Designing a minibinder against a deazaflavin-dependent nitroreductase family protein

A helical tryptophan, lying just two positions after another, was the most distinctive residue of the site on this deazaflavin-dependent nitroreductase family protein. The binder was a 66-residue minibinder with several strands and one helix. All structures and binding changes described here came from computer prediction, and none were measured in the laboratory.

The target sequence: MLTKEIAAHARERRSRRHGDHGASPTWGSPMSSATYYRKGSKANVRLNSVIGWLARHGLSLAGAAEMSVRGRKSGQMQRIPVNPHTHGDGQYLVSARGHSQWVRNMRVAGGGELRVGRRIRSFTAVELPDEEKLPILRTYLEKWGWEVNQYFQGVTATSSDEEIVAAAEDHPVFRIEVRD

The starting binder: MEIKIKTEEKFGGIQITITKGDMEFILNANKYPYALKFNGSLITVLKDKEEFKLAYELVIKYLEEQ

The two are predicted to dock like this:
């Protein structure tokens, strides 16, 4: 756990509308820069064709996955590409874009499915409290900073503990357990 | 349309952008993952330099066939 002083300092900067509990499943935070993943577009068909072509010509796809999570209002499955993050012996889903639609769906569903190639495995997901996110976000930024840094507003893997903790409220993290 | 290739140093690594028309592939090599993207979407993480080279060759081949 981060030092209590750093965590307390970061929590004091939240709006009063969030309250002091930090309960991650609660509704209430509007998404300031939310971007919905859209499925069924022409771009998705071309992307899948490219992926299929590369796989047939021998390119490994082991590093990419597709997540499915039940929509909290529609009941229909939302599918998005993800890269599960390994830290220590755990796996995590990190939202660089913030409190997105898939995050809100995951809070209700508590899990989903991961597809890697032809293999589909279910997983359960538990959202981390802000004070547990620091080591996960640091290693995430070490690995993915080149792709996601614009969403972290200048926070990088070499930022201070305080800076990363301050960013944690905007970047939901779920610990996942994948089942065969 | 012609294939255009641009190489940049970013994030302590190398980024290669390969374009033809409205198609854009990005190959990135930094401290940890090698990765391939298409039109803003991550296709895959690449295991090592050999997979990075293979991905580059395959992107060129794919675009030449388009």
């Amino acid at each position: 756990m981060l030092t209590k002083e750093i965590a307390a300092h970061a929590r004091e900067r939240r709006s009063r509308r969030h309250g002091d509990h930090g309960a991650s499943p609660t509704w209430g935070s509007p998404m300031s820069s939310a971007t919905y993943y859209r499925k069924g577009s022409k771009a998705n068909v071309r992307l899948n064709s490219v992926i299929g072509w590369l796989a047939r010509h021998g390119l490994s796809l082991a590093g990419a996955a597709e997540m499915s999570v039940r929509g909290r209002k529609s009941g229909q499955m939302q599918r998005i590409p993800v890269n599960p993050h390994t830290h220590g012996d755990g796996q995590y889903l990190v939202s660089a874009r913030g409190h997105s639609q898939w995050v809100r769906n995951m809070r209700v569903a508590g899990g989903g499915e991961l597809r890697v190639g032809r293999r589909i495995r279910s997983f359960t997901a538990v959202e981390l409290p802000d004070e547990e996110k620091l080591p996960i976000l640091r290693t995430y930024l070490e690995k993915w900073g080149w792709e996601v840094n614009q969403y972290f507003q200048g926070v990088t893997a070499t930022s201070s503990d305080e800076e990363i903790v301050a960013a944690a409220e905007d970047h939901p993290v779920f610990r996942i357990e994948v089942r065969d | 349309m012609e294939i255009k290739i641009k190489t940049e140093e970013k994030f302590g690594g190398i980024q290669i952008t390969i374009t033809k028309g409205d198609m854009e592939f990005i190959l990135n090599a930094n401290k940890y993952p090698y990765a391939l993207k298409f039109n803003g979407s991550l296709i895959t993480v690449l295991k090592d330099k050999e997979e990075f080279k293979l991905a580059y060759e395959l992107v060129i081949k794919y675009l030449e066939e388009q």

That tryptophan was the target's Trp146, beside Lys143 and Trp144, and the binder's third and fourth strands lay against this group. A second, largely nonpolar stretch of the target, from Leu47 to Leu61 and including Val50 and Trp53, met mainly the binder's fifth strand and helix. Each design added mutations to the best design so far and was compared with it.

The first design changed glutamate 65 to leucine, at the end of the binder's helix, and predicted affinity fell. Glu65 had formed a hydrogen bond with the target's Trp53, which a leucine side chain cannot do. The variant had no reliable pose, however, so the loss of that bond was only a possible explanation. Glutamate stayed.

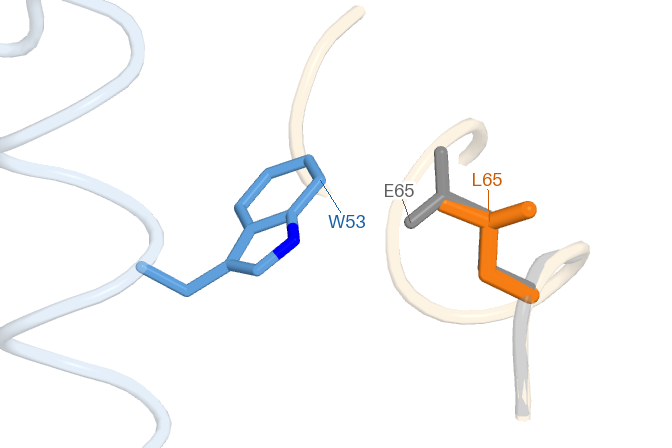
Glutamate 65 to leucine, overlaid on the earlier pose near the target's Trp53, with the old side chain in gray, the new one in orange and target residues in blue. Here and below, any dashes link polar atoms that lie close in one sampled model; a bond that most other predictions lack is treated as absent in the text.

Changing tyrosine 62 to tryptophan, in the same helix, was expected to hurt binding. Tyr62 had rested against the target's Val50 and Trp53. The larger double ring may have fitted poorly there, but this variant could not be placed with confidence either, so its contacts were unknown. It was set aside.

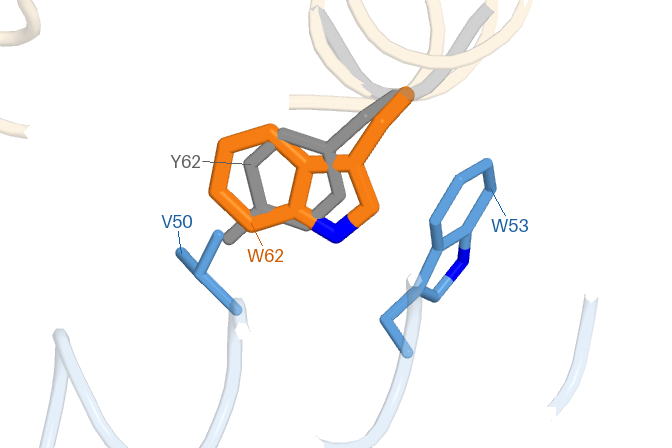
Tyrosine 62 to tryptophan, overlaid on the earlier pose beside the target's Val50 and Trp53.

On the binder's third strand, asparagine 28 to tyrosine was predicted to boost binding. Both side chains touched the target's Trp146, though the pose shifted. An aromatic ring offers a tryptophan a broader, less polar surface than a small amide does, which probably explained the gain. This became the best design so far.

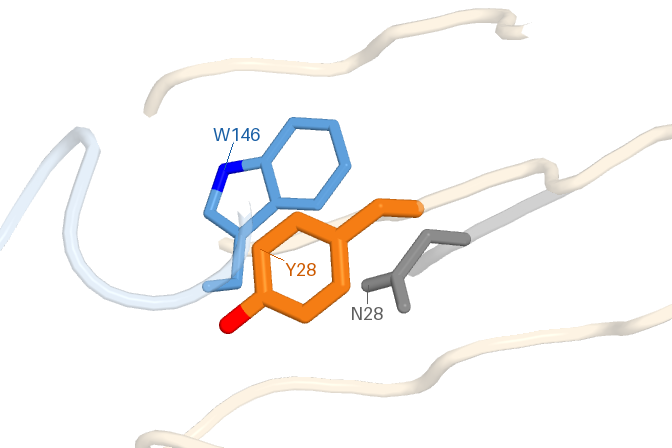
Asparagine 28 to tyrosine, with the target's Trp146.

The next design combined glycine 40 to asparagine with lysine 53 to leucine, and predicted affinity hardly changed. Neither original residue had a consistent partner. In the binder's loop Asn40 grazed the target's Met31, while in its helix Leu53 met the target's His9. As the pose moved, binder Pro33 left target Lys143 and binder Leu42 left target Trp144, so gains and losses may have cancelled. Neither mutation was kept.

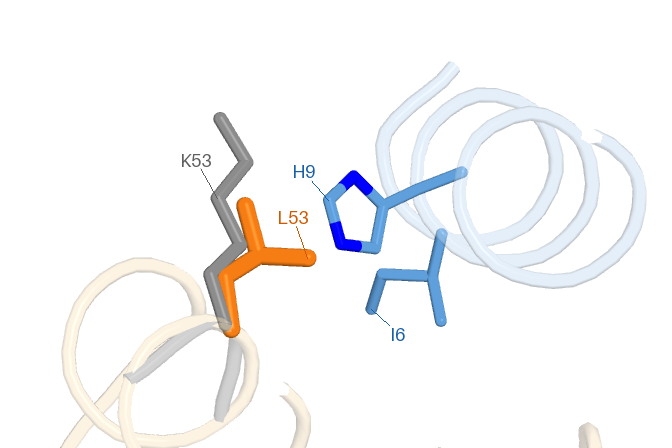
Lysine 53 to leucine near the target's Ile6 and His9, with the old binder overlaid on the new pose.

Serine 41 to isoleucine together with aspartate 48 to asparagine had an essentially neutral predicted effect. On the fifth strand, Ile41 touched the target's Leu47 just as serine had, and loop position 48 had no lasting contact in either form. Binder Tyr32 picked up target Lys143, while binder Ile43 lost target Leu54. The added nonpolar bulk brought no evident advantage, and the pair was dropped.

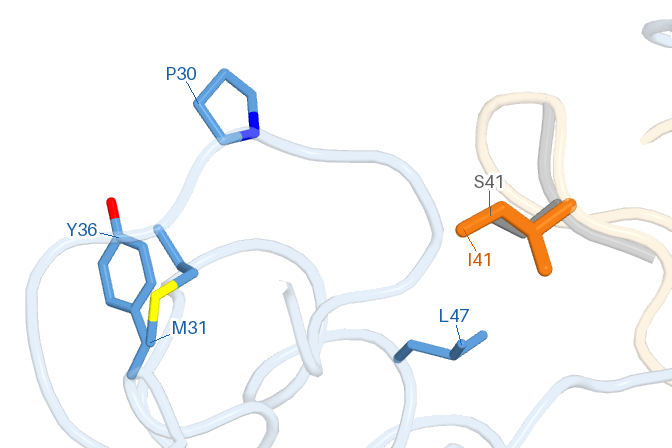
Serine 41 to isoleucine, among the target's Pro30, Met31, Tyr36 and Leu47.

Replacing proline 33 with isoleucine gave a better predicted binder. This fourth-strand position lay against the target's Lys143, Trp144 and Trp146 both before and after, and in the adjusted pose the binder's Tyr32 also reached Lys143. Proline constrains the backbone and lacks an amide hydrogen, whereas isoleucine suits strands, so the mutation may have seated the strand better on the same surface. It was carried forward alongside Tyr28.

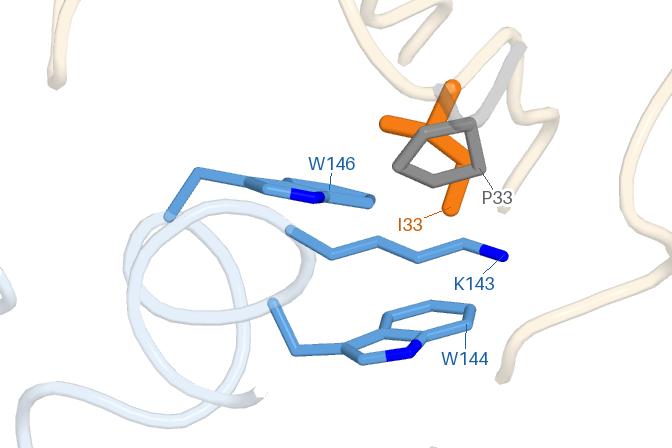
Proline 33 to isoleucine, with the target's Lys143, Trp144 and Trp146.

Further along that strand, lysine 37 to arginine was predicted to diminish binding. Lys37 had both lain against the target's Trp146 and formed a salt bridge with its Glu147. Arginine kept the salt bridge but lost Trp146, as did the binder's Ile33. New contacts from binder Tyr56 to target Ile6 and from binder Glu65 to target Trp53 apparently did not compensate. Preserving the charge seemed insufficient, and lysine was retained.

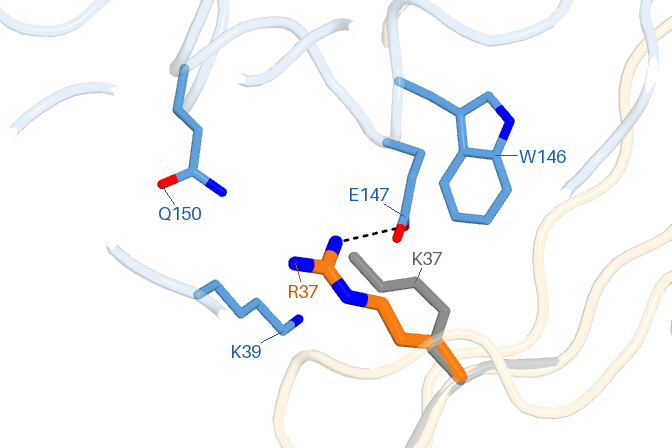
Lysine 37 to arginine near the target's Trp146 and Glu147, with the old binder overlaid on the new pose.

With serine 41 to leucine, predicted affinity stayed about level. Leucine only brushed the target's Leu47, on which serine had rested. The binder shifted, its Glu51 reaching the target's Leu59 and Ser60 and its Glu65 bonding to Trp53, while its Ile43 came away from the target's Ile51 and Leu54 and its Leu58 from Leu59. This looked like an exchange of contacts without net benefit, and serine remained.

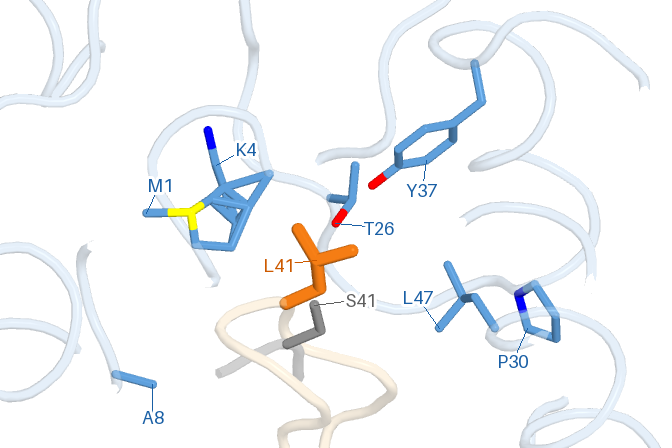
Serine 41 to leucine, with target residues including Pro30, Tyr37 and Leu47.

In the binder's helix, leucine 58 to phenylalanine had a negative predicted effect. Leu58 had nestled among the target's Trp53, Leu54, His57 and Leu59, and phenylalanine lost the contact with Leu54. The binder's Ile43 also lost that residue, and the binder's own Leu54 left the target's Leu59, although binder Glu65 gained a hydrogen bond to Trp53. The rigid ring probably disturbed a close nonpolar fit, and it was not adopted.

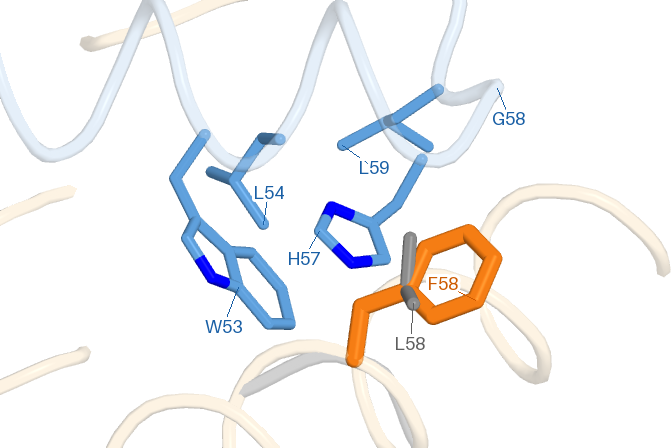
Leucine 58 to phenylalanine among the target's Trp53, Leu54, His57 and Leu59, with the old binder overlaid on the new pose.

Pairing serine 41 to tyrosine with glutamate 65 to lysine was expected neither to help nor to hurt. Tyr41 kept the target's Leu47 and reached its Tyr36 and Lys39, hydrogen bonding to their backbone. Lys65 lay against the target's Trp53, which Glu65 had only skimmed in the best design so far, while binder Leu58 traded its packing on Trp53 for a backbone hydrogen bond. The added contacts did not explain the flat result, and both mutations were left behind.

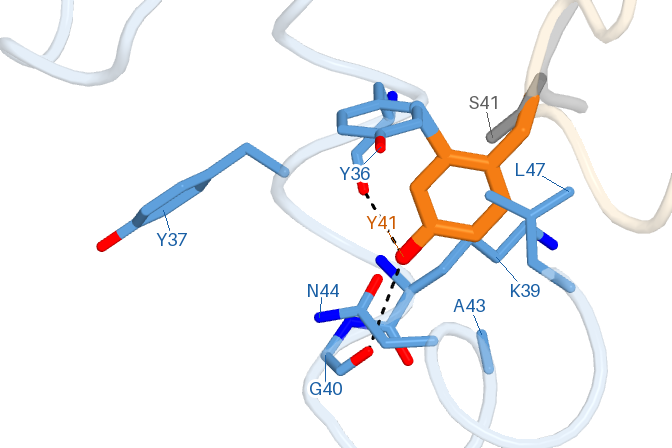
Serine 41 to tyrosine, with target residues including Tyr36, Lys39 and Leu47.

Predicted affinity rose when phenylalanine 11 to tyrosine was combined with aspartate 48 to asparagine. Loop residue Phe11 had touched the target's Gly145, Trp146 and Asn149. Tyrosine gave up Gly145 but added a hydrogen bond to Asn149, plausibly through its hydroxyl. Position 48 still had no regular partner. In the shifted pose, binder Thr44 formed hydrogen bonds to the backbone of target Gly63 and Ala64, and the backbone of binder Val45 bonded to Gly63. Tyr11 offered the more visible explanation, but neither mutation was tested alone. Both entered the best design so far.

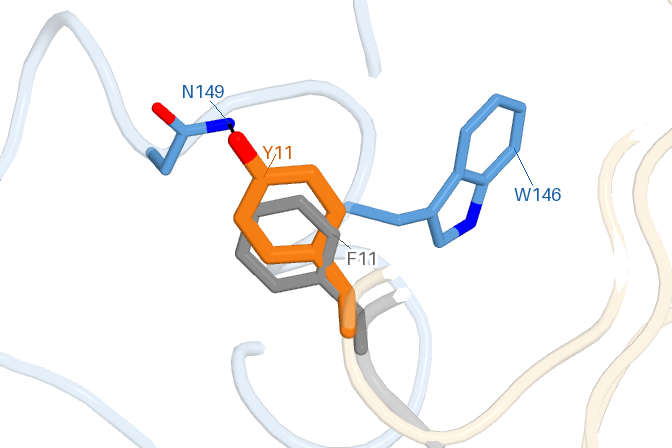
Phenylalanine 11 to tyrosine beside the target's Trp146 and Asn149, with the old binder overlaid on the new pose.

A design carrying tyrosine 28 to leucine and leucine 42 to glutamate was a far poorer predicted binder. Leu28 still touched the target's Trp146, but without an aromatic ring. On the fifth strand, Glu42 stayed against the target's Trp144 and bonded to its Asn83, yet brought a negative charge close to its Glu147. Binder Tyr11 also lost target Asn149, and binder Thr44 its bond to Gly63. Charge repulsion and the missing ring could each have contributed, and the pair was discarded.

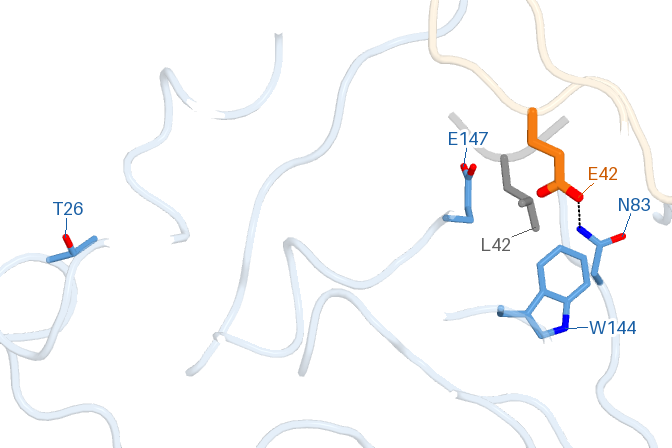
Leucine 42 to glutamate, with the target's Thr26, Asn83, Trp144 and Glu147.

Tried alone, glycine 40 to asparagine made little difference to predicted binding. The backbone of Gly40 had by now formed a hydrogen bond with the target's Ser24, whereas Asn40 found no stable partner. That bond was evidently not decisive, and glycine stayed.

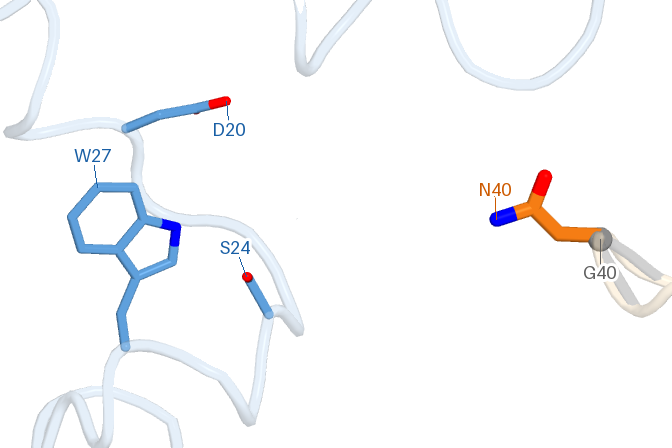
Glycine 40 to asparagine, near the target's Asp20, Ser24 and Trp27.

Alanine 35 to valine, on the fourth strand, was expected to help. Alanine had touched only the target's Trp146, while valine reached Trp144 as well. Its two extra methyl groups probably filled space beside the rings, and its branched shape favors strands. This variant became the best design so far.

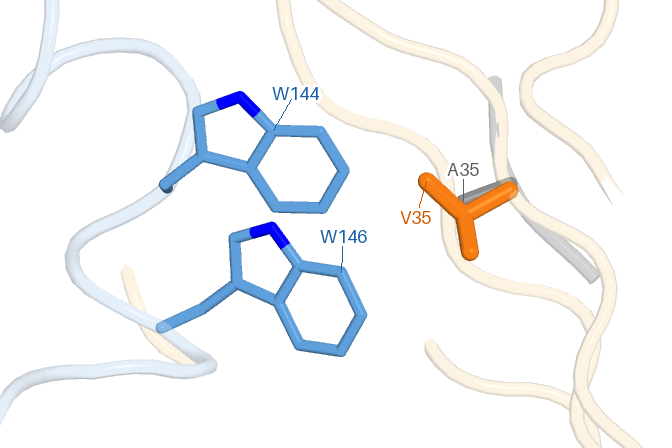
Alanine 35 to valine, with the target's Trp144 and Trp146.

Exchanging tyrosine 32 for lysine left predicted affinity much as it was. Both versions of this loop residue lay against the target's Glu142 and Lys143, and lysine added a salt bridge with Glu142. Salt bridges open to water often contribute little, and this one may merely have offset the lost ring. Tyrosine was kept.

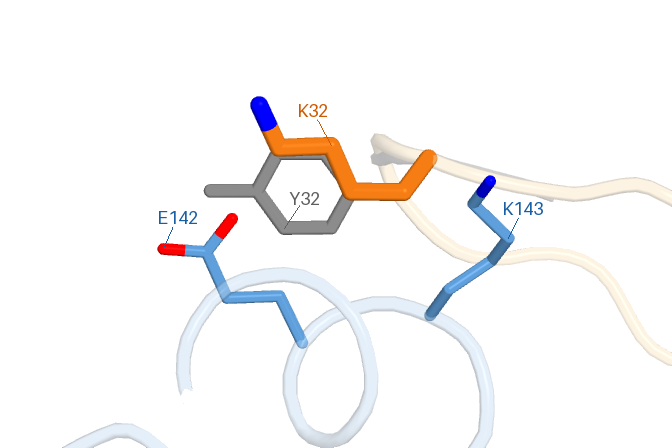
Tyrosine 32 to lysine, with the target's Glu142 and Lys143.

For tyrosine 62 to valine, the predicted effect was negative. The shorter side chain still met the target's Trp53 but no longer reached Val50, and added contacts from binder Lys37 to target Glu147 and from binder Glu65 to Trp53 did not rescue it. Taken with the tryptophan result, this suggested that tyrosine was about the size the site accommodated, and it stayed.

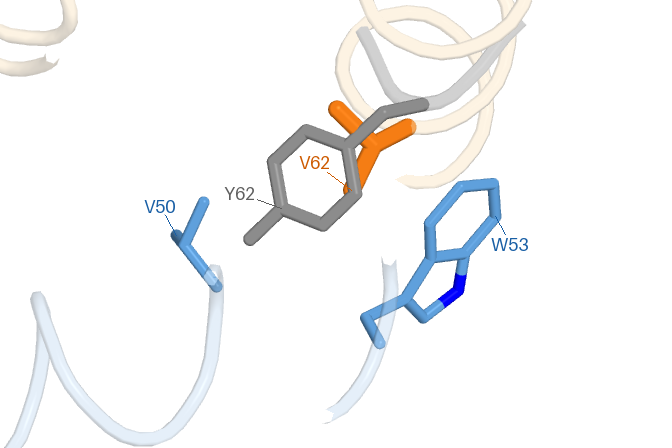
Tyrosine 62 to valine, with the target's Val50 and Trp53.

The best design overall was therefore the Val35 variant, which also carried Tyr11, Tyr28, Ile33 and Asn48. It was a far better predicted binder than the starting design, and its interface was modelled with confidence.

The final binder: MEIKIKTEEKYGGIQITITKGDMEFILYANKYIYVLKFNGSLITVLKNKEEFKLAYELVIKYLEEQ

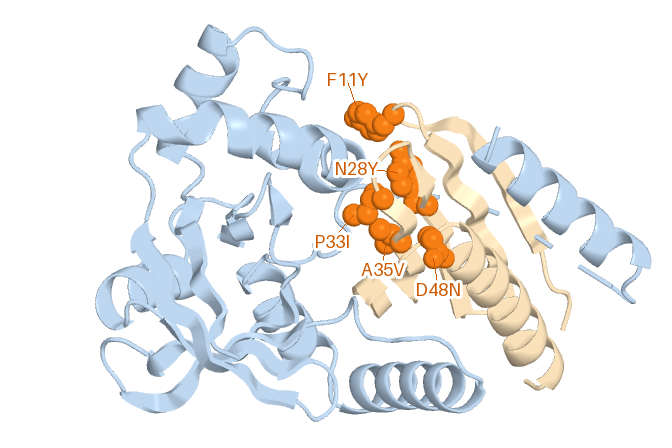
The whole final complex, with the target in pale blue, the binder in pale orange and side chains that differ from the start as orange spheres.

The predictions favored, above all, close nonpolar coverage of the target's Trp144 and Trp146. On the binder this meant an aromatic ring at 28, branched side chains at 33 and 35, and a lysine at 37 that touched Trp146 while pairing with Glu147. Tyrosine at 11, bonded to the target's Asn149, was favored in company with Asn48. Across the target's stretch from Val50 to Leu59, the predictions preferred the binder's existing Leu58 and Tyr62, with Ile43 packed nearby and Thr44 and Val45 bonding to the target's backbone around Gly63.

The predictions argued against arginine at binder position 37, phenylalanine at 58, valine at 62 and, less certainly, tryptophan at 62 or leucine at 65. They most strongly disfavored removing the ring at 28 while placing a negative charge at 42, near the target's Glu147. The substitutions tried at binder positions 32, 40 and 41 brought no predicted gain, even when they added contacts.